# Tuning a nanobody against a Lar family protein

The target was a Lar family restriction alleviation protein from Bacillota, or possibly one domain of it: MDKLAHKAKSLIENLRPIQEDSKVIPFPCPRCGHDRMNRDIIKNALSRYVDVYICNQCGRDEAVRDLANLAPLPFKDWGMVKGMWR

The starting binder was a nanobody of 124 residues: DVQLVESGGGLVQPGGSLRLSCAASGFTSSIVGMSWFRQAPGKEREFIGAIGLDNGSIYYAVSEKGRFTISRDNSKNTLYLQMNSLRPEDTAVYYCAAKLRVPGLPYGLGKHYWGQGTLVTVSS

Modelled complex:
Amino acid sequence: MDKLAHKAKSLIENLRPIQEDSKVIPFPCPRCGHDRMNRDIIKNALSRYVDVYICNQCGRDEAVRDLANLAPLPFKDWGMVKGMWR
Amino acid sequence: DVQLVESGGGLVQPGGSLRLSCAASGFTSSIVGMSWFRQAPGKEREFIGAIGLDNGSIYYAVSEKGRFTISRDNSKNTLYLQMNSLRPEDTAVYYCAAKLRVPGLPYGLGKHYWGQGTLVTVSS
Repeated sequence: MDKLAHKAKSLIENLRPIQEDSKVIPFPCPRCGHDRMNRDIIKNALSRYVDVYICNQCGRDEAVRDLANLAPLPFKDWGMVKGMWR
Repeated sequence: DVQLVESGGGLVQPGGSLRLSCAASGFTSSIVGMSWFRQAPGKEREFIGAIGLDNGSIYYAVSEKGRFTISRDNSKNTLYLQMNSLRPEDTAVYYCAAKLRVPGLPYGLGKHYWGQGTLVTVSS
């Protein structure tokens, strides 16, 4: 993993403690950037590739890609990393 | 080691139906998903669909929606593919795959295991 990819993964992982804080309004999904996160954090999906919650639509996309033996969305293309919050 | 054995392939006429089975043995408690693929001569391997064993969700390739149905027998770690309205272009070797969890790693970082395949021939 090159240094850019490692930096992107680390940035995403830093969100996890904030997601677990029940007093914080959920940020948008770090993968797609859309406001689709369930306020009850445990009802969202866990990413198959990095320790963070993602919306259930993104969780389904990860599962399909994984089970179809396709590459995951690269971390550099995640909405959080691109600064494309929606 | 996990072993996957496909069965149920054979010769069938156009418009017919066939049910494939994939029996998993070995470290089956580590399997987190199972999938069907096929490969026709001279073509790339094609995803048909999958079931996630952690949540029971079933996923289909868009092109196969409506004719093929995936199911499983939870008690026997057996995956099924029901194929209806078969056409000559469905002729292929059909493969079962299993996604295994590696303890301590996220699910996407686990390993895929493949069966040897079962031949389906759709012809007059």

The site combined helical target residues R60, A63, V64, D66, L67 and A68 with loop residues R48, Y49 and N69. Numbering runs sequentially along each chain, without an antibody scheme.

In the starting design, the binder's S35 in CDR1 and A50 in CDR2 met target L67, while Y59 lay across the helical surface. Framework residues F37 and F47 rested against target A68. In CDR3, K99 formed a salt bridge with target D66, H112 reached target D66 and N69, and P106 through G108 ran along target R48 and Y49.

All structures and binding effects here are a prediction model's presumably reasonable guesses, and none was measured.

## 1. H112W

The call for H112W was that predicted binding went up. The CDR3 histidine had hydrogen bonded to the backbone of target D66 and touched N69. Tryptophan traded that bond for one with N69 and lay against both L67 and N69, while binder F47 also gained contact with target L67. The larger ring probably helped bury this hydrophobic leucine. W112 was carried forward.

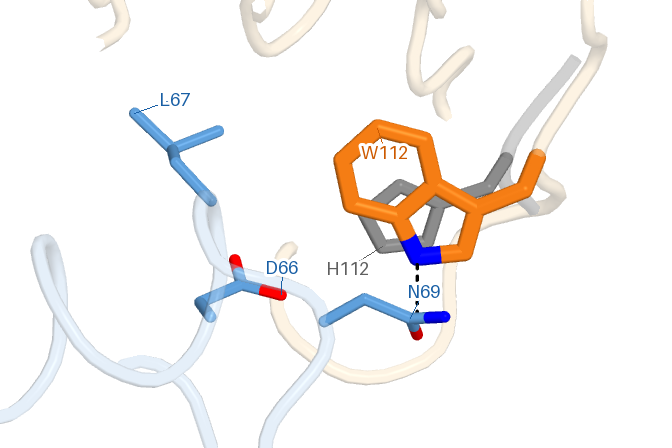
H112W beside target D66, L67 and N69, with the old side chain gray, the new one orange and target residues blue. Here and below, any dashes link polar atoms that lie close in one sampled model; only those that persist from model to model count as bonds in the text.

## 2. G52D and Y107L

G52D and Y107L were evaluated together, and the binding prediction was favorable. In CDR2, glycine had only grazed target L67, whereas aspartate leaned on it and formed a salt bridge with target R48. In CDR3, leucine kept the tyrosine's contact with R48 and added a hydrogen bond between their backbones.

A negative charge is a natural partner for arginine, but neither substitution was tried alone, so the credit belongs to the pair. Both were kept alongside W112.

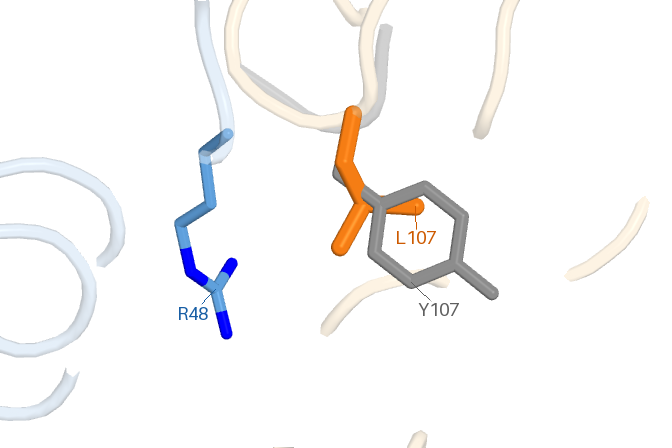
Y107L next to target R48.

## 3. V32W and P106Y

Against the best design so far, V32W with P106Y lowered predicted affinity. The CDR1 valine had scarcely reached target R48 and D66, and tryptophan pressed against both, plus L67. In CDR3, tyrosine extended the proline's contact with target Y49 to R48, V50 and D51, hydrogen bonding to the D51 backbone. Binder F37 gained target N69, and binder D52 lost target L67.

This broader interface did not explain the decline, a reminder that more contact need not mean a better design. The pair was dropped.

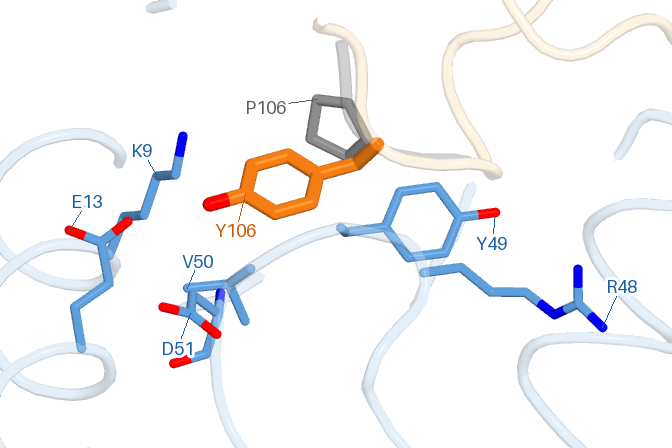
P106Y among target residues including R48, Y49, V50 and D51.

## 4. A50Y

A50Y was a large predicted regression from the best design so far. The small CDR2 alanine had sat directly against target L67, and with tyrosine the binder could not be placed reliably. Most likely, a space that suited a methyl group could not hold an aromatic ring. Alanine stayed.

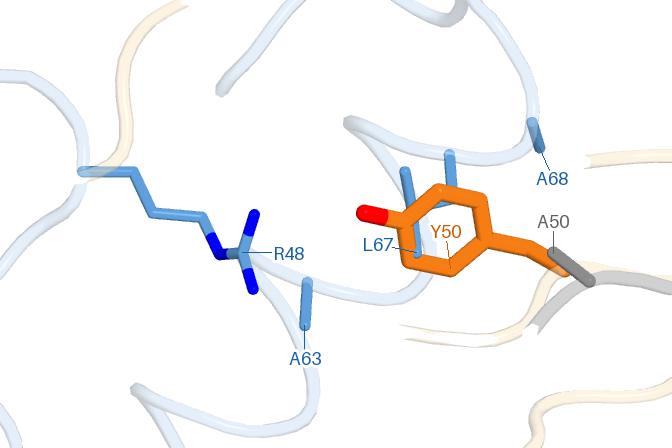
A50Y laid onto the earlier design's pose, with target R48, A63, L67 and A68.

## 5. P106D

For P106D, the call was that modelled binding fell sharply. Aspartate still touched target Y49, as proline had, but binder L107 lost its backbone bond to target R48 and binder D52 slipped off target L67. Proline restricts the backbone and offers a nonpolar face to an aromatic ring, so a flexible, charged replacement may have unsettled this part of CDR3. Proline was retained.

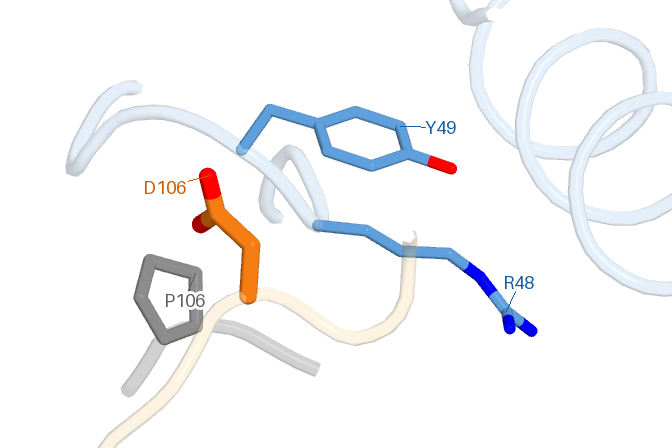
P106D beside target R48 and Y49.

## 6. I51L

I51L was assessed for its effect on binding, and the prediction was neutral. Both side chains at this CDR2 position only brushed target L67. Exchanging similar hydrophobic residues with so little contact presumably left the interface much as it was. The substitution was not adopted.

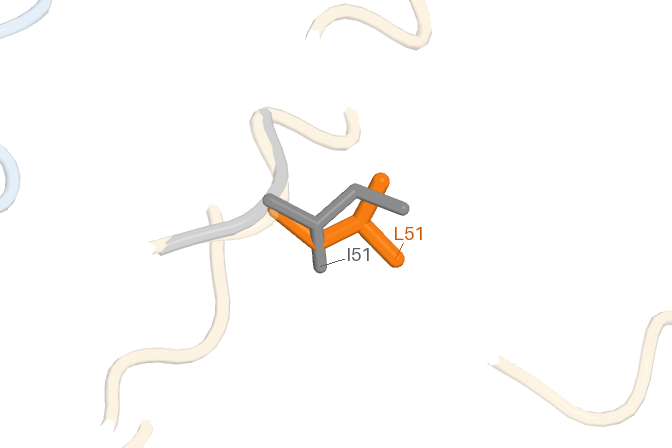
I51L, with no target residue near enough to be drawn.

## 7. P106E and L107D

Relative to the best design so far, P106E with L107D greatly reduced expected affinity. The proline had rested on target Y49, and the leucine had lain against target R48 and bonded to its backbone. The variant gave no dependable complex. Acids might look attractive near an arginine, but these removed nonpolar surface and backbone restraint together, which may have outweighed any attraction. Neither was kept.

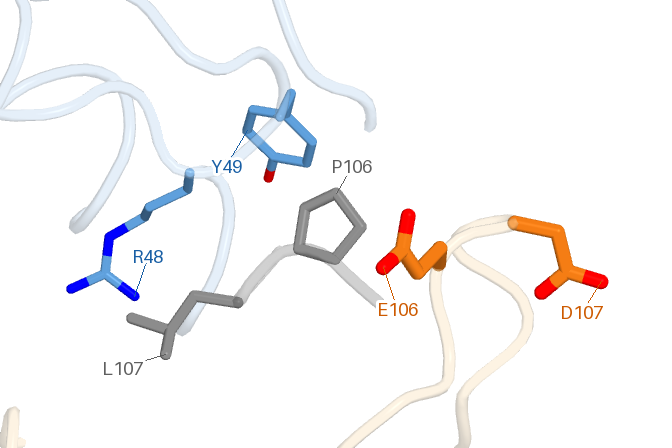
P106E and L107D overlaid on the earlier design's pose, near target R48 and Y49.

## 8. G108A

The verdict on G108A was that computed binding dropped steeply. The CDR3 glycine had made a backbone hydrogen bond with target R48. Alanine lost it and touched target Y49 instead. Binder P106 came away from Y49, and binder F47 and D52 from target L67. Glycine permits close approaches and unusual backbone angles, so even a methyl group may have reshaped the loop. Glycine remained.

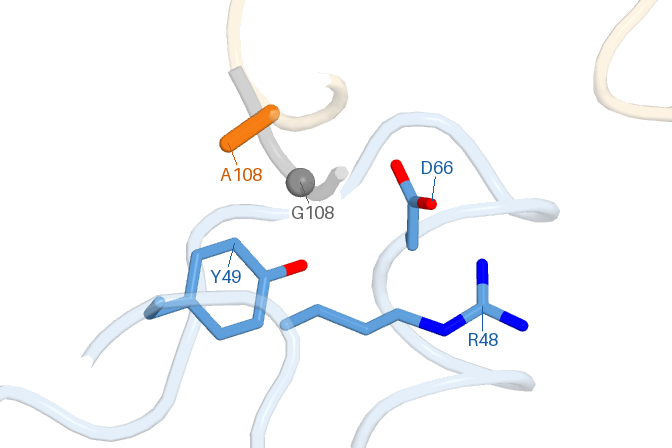
G108A with target R48, Y49 and D66.

## 9. L109I

L109I came out about level with the best design so far in predicted binding. The CDR3 leucine had skimmed target Y49, and isomeric isoleucine made no consistent contact with the target. There was apparently little to lose here, and leucine was left in place.

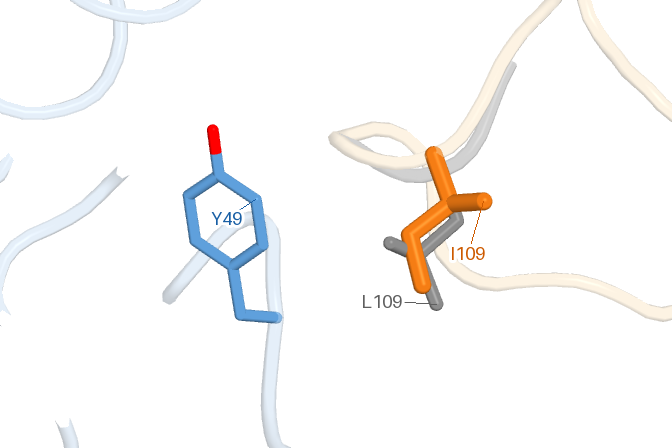
L109I near target Y49.

## 10. Y59R

Y59R was evaluated next, and the binding prediction was strongly unfavorable. The CDR2 tyrosine had spanned target R60, A63, V64 and L67, and with arginine no trustworthy arrangement emerged. This largely nonpolar patch probably suited a broad ring better than a flexible, charged chain, and target R60 may also have repelled the arginine. Tyrosine stayed.

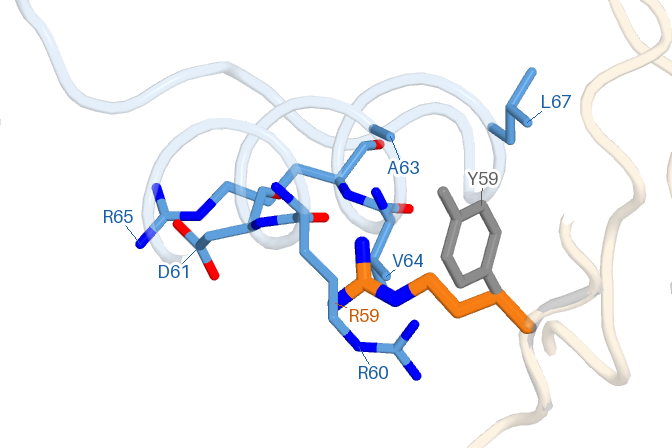
Y59R placed on the earlier design's pose, facing target residues including R60, A63, V64 and L67.

## 11. D52F and L107A

With the best design so far as the baseline, D52F with L107A lowered modelled affinity. Phenylalanine gave up the salt bridge to target R48 and settled against target A63, V64 and L67, while binder Y59 lost A63 and L67. Alanine at 107 lacked the backbone bond and only faintly touched target R48 and D66. Binder F37 gained target N69, and binder K99 gained target L67.

The pair seems to have loosened the hold on R48 while competing for surface that Y59 already covered. Both substitutions were discarded.

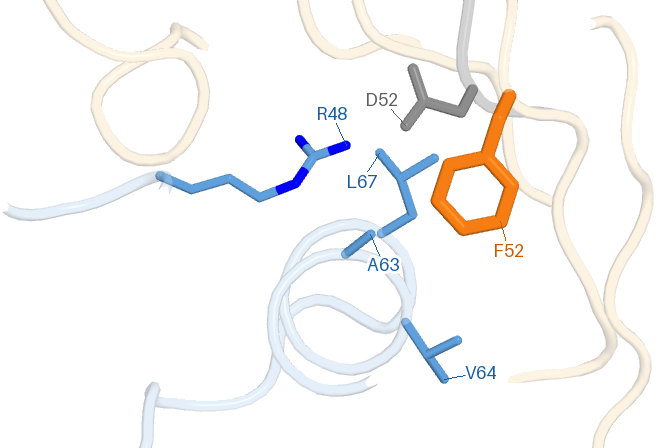
D52F among target R48, A63, V64 and L67.

## 12. Y59E

Y59E marked a large step back in predicted binding from the best design so far. Glutamate formed a salt bridge with target R60 and still touched V64, but gave up the tyrosine's contacts with A63 and L67. Binder D52 also lost target L67. Since both charges fared badly at 59, the ring's coverage of nonpolar surface was probably what mattered. Tyrosine was again retained.

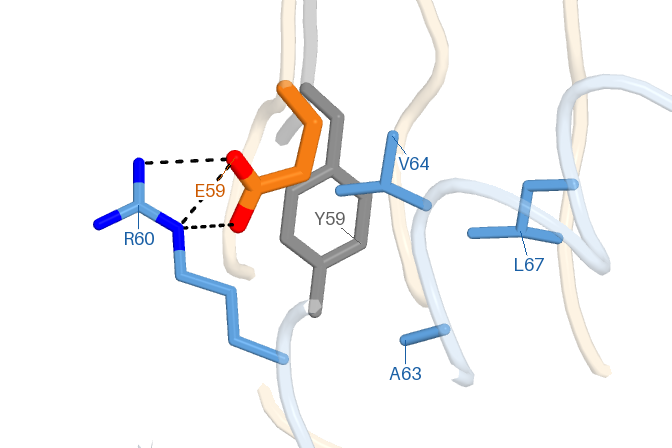
Y59E facing target R60, A63, V64 and L67.

## 13. S35L and W112L

The call for S35L with W112L was that expected binding went far down. Leucine at 35 replaced the serine's hydrogen bond to the target L67 backbone with contacts to L67 and A68. Leucine at 112 still touched target N69 but lost the tryptophan's hydrogen bond and its contact with L67.

The whole binder shifted. Its F47 moved from target L67 to V64 and L70, its A50 left target L67, its F37 left target A68, and its K99 bonded to the target D66 backbone. Extra bulk at 35, less at 112, or both may have upset the fit. The pair was dropped.

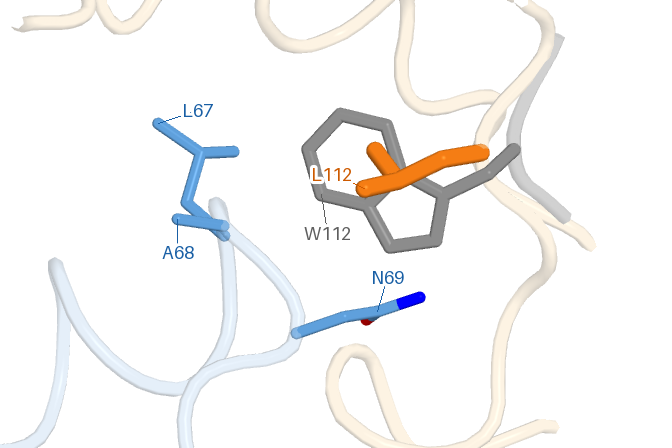
W112L with target L67, A68 and N69, the old binder laid onto the new pose.

## 14. S35I

S35I was tested for its effect on binding, and the prediction was very unfavorable. The CDR1 serine had hydrogen bonded to the backbone of target L67, and the variant could not be positioned with any certainty. Isoleucine is branched and has no hydroxyl, so it plausibly crowded the site while depriving that backbone of a partner. Serine stayed.

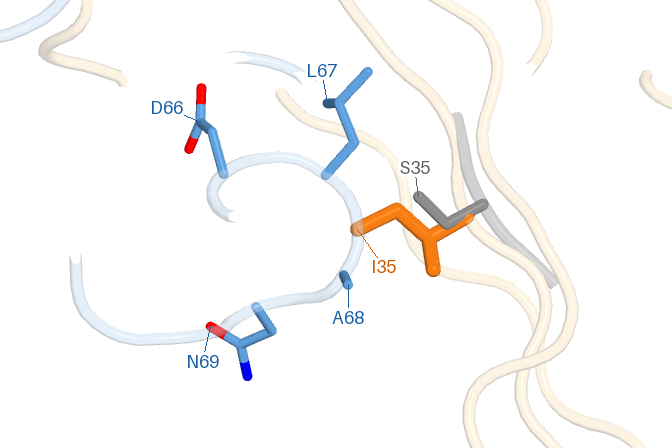
S35I superposed on the earlier design's pose, with target D66, L67, A68 and N69.

## 15. Y59A and G108D

Compared with the best design so far, Y59A with G108D cut predicted affinity severely, and no reliable complex emerged. The pair removed the ring covering target R60, A63, V64 and L67, along with the glycine bonded to target R48. Earlier substitutions at each position had been costly, so either could have been responsible. Neither was carried forward.

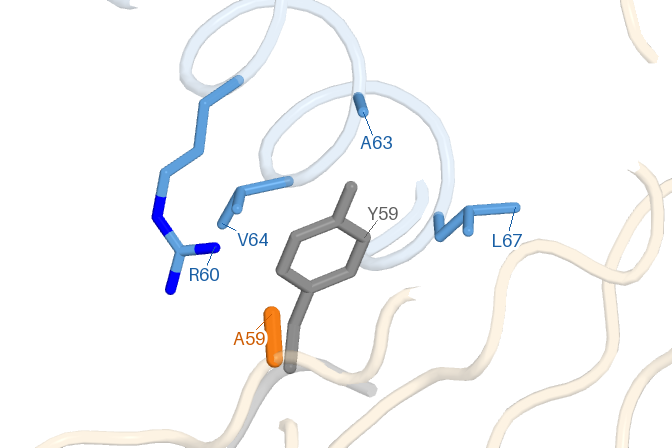
Y59A on the earlier design's pose, opposite target R60, A63, V64 and L67.

## 16. L107I

L107I brought essentially no predicted change from the best design so far. Isoleucine stayed against target R48, although the leucine's backbone hydrogen bond disappeared. That suggests this particular bond was dispensable when a similar hydrophobic side chain held the contact. Leucine was kept.

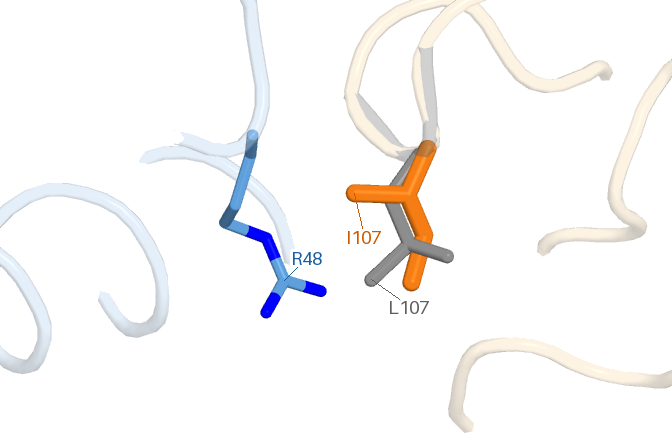
L107I alongside target R48.

## 17. S35R

For S35R, the verdict was a steep fall in computed binding. Arginine kept the serine's bond to the target L67 backbone and added one to that of D66. Binder F37 gained target N69, and binder W112 gained target D66. However, binder K99 no longer lay snugly against D66, binder D52 lost target L67, and binder L107 lost its bond to target R48.

Fitting a long, charged chain here probably cost more than the new bond returned. Every larger residue tried at 35 had come with a large loss, and serine remained.

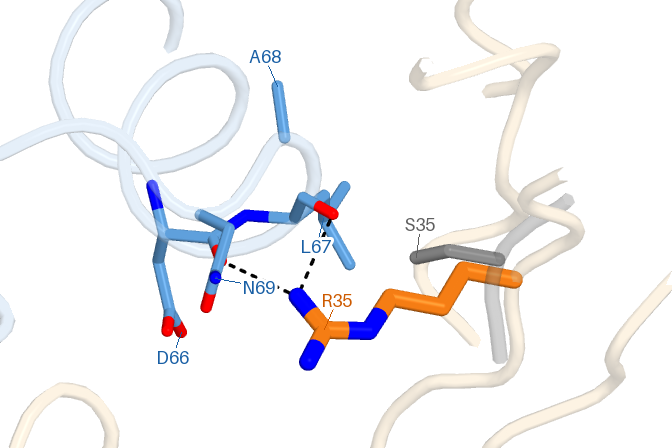
S35R beside target D66, L67, A68 and N69.

## 18. G108N

G108N was evaluated, and its predicted effect on binding was strongly unfavorable. Like alanine, asparagine touched target Y49 and lost the glycine's backbone bond to target R48. Binder L107 lost its bond to R48 too, binder P106 left target Y49, and binder D52 left target L67. With nonpolar and polar replacements both faring badly, the likely problem was having a side chain at all. Glycine stayed.

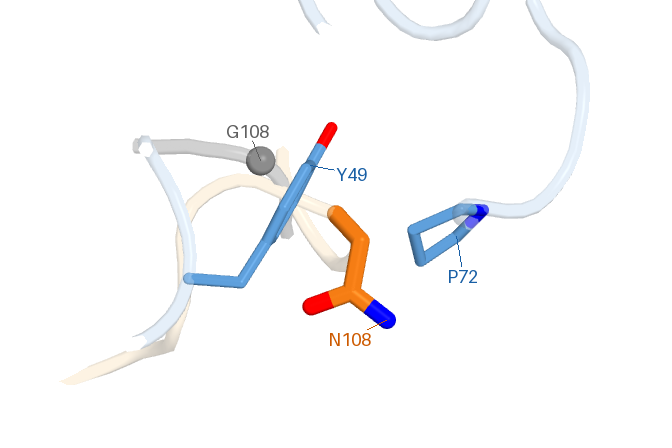
G108N near target Y49 and P72, the old binder laid onto the new pose.

## 19. V32Y

With the best design so far as the baseline, V32Y raised predicted affinity. Where the CDR1 valine had hardly reached target R48 and D66, tyrosine lay against D66 and hydrogen bonded to it. Binder F37 gained target N69 and binder L109 settled on target Y49, though binder D52 lost target L67.

Tyrosine's reach and polar tip probably suited the aspartate. Tryptophan had made no such bond here, but it came paired with P106Y, so the comparison is loose. Y32 was kept.

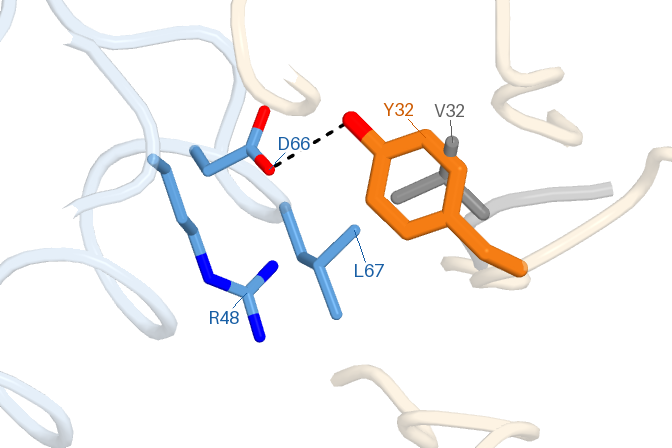
V32Y with target R48, D66 and L67.

## The resulting design

The best design overall combined V32Y, G52D, Y107L and H112W. It was predicted to bind far better than the start, with a confidently modelled interface.

Its sequence was: DVQLVESGGGLVQPGGSLRLSCAASGFTSSIYGMSWFRQAPGKEREFIGAIDLDNGSIYYAVSEKGRFTISRDNSKNTLYLQMNSLRPEDTAVYYCAAKLRVPGLPLGLGKWYWGQGTLVTVSS

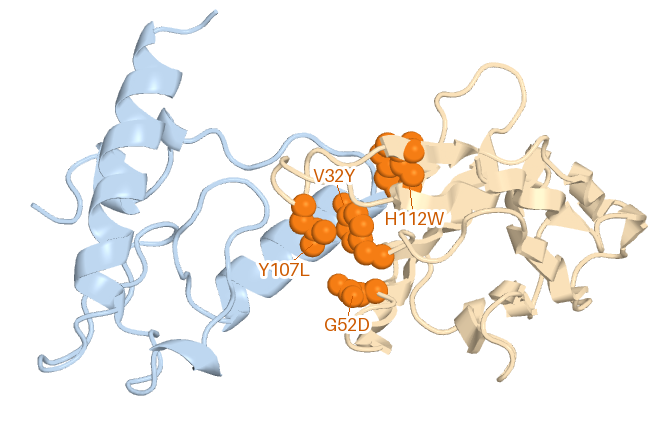
The whole final complex, with the target pale blue, the binder pale orange and side chains that differ from the start as orange spheres.

## What this target wants from a binder

The predictions favor nonpolar cover for the target's helical surface around A63, V64, L67 and A68. Binder F37, F47, Y59 and W112 supplied it with aromatic rings, and W112 also hydrogen bonded to target N69. Close against target L67, they favor small residues: alanine at binder position 50 and a hydrogen bonding serine at 35.

The target's charged residues were best served by well placed partners, with binder Y32 and K99 meeting target D66, and binder D52 meeting target R48. Along target R48 and Y49, the predictions favor proline at binder position 106, leucine or isoleucine at 107, and glycine at 108. Conservative swaps at binder positions 51 and 109 made little difference.

They disfavor bulk at binder positions 35 and 50, a side chain at 108, acids in the stretch from 106 to 108, and a charged residue in place of the ring at 59, even one that gains a salt bridge.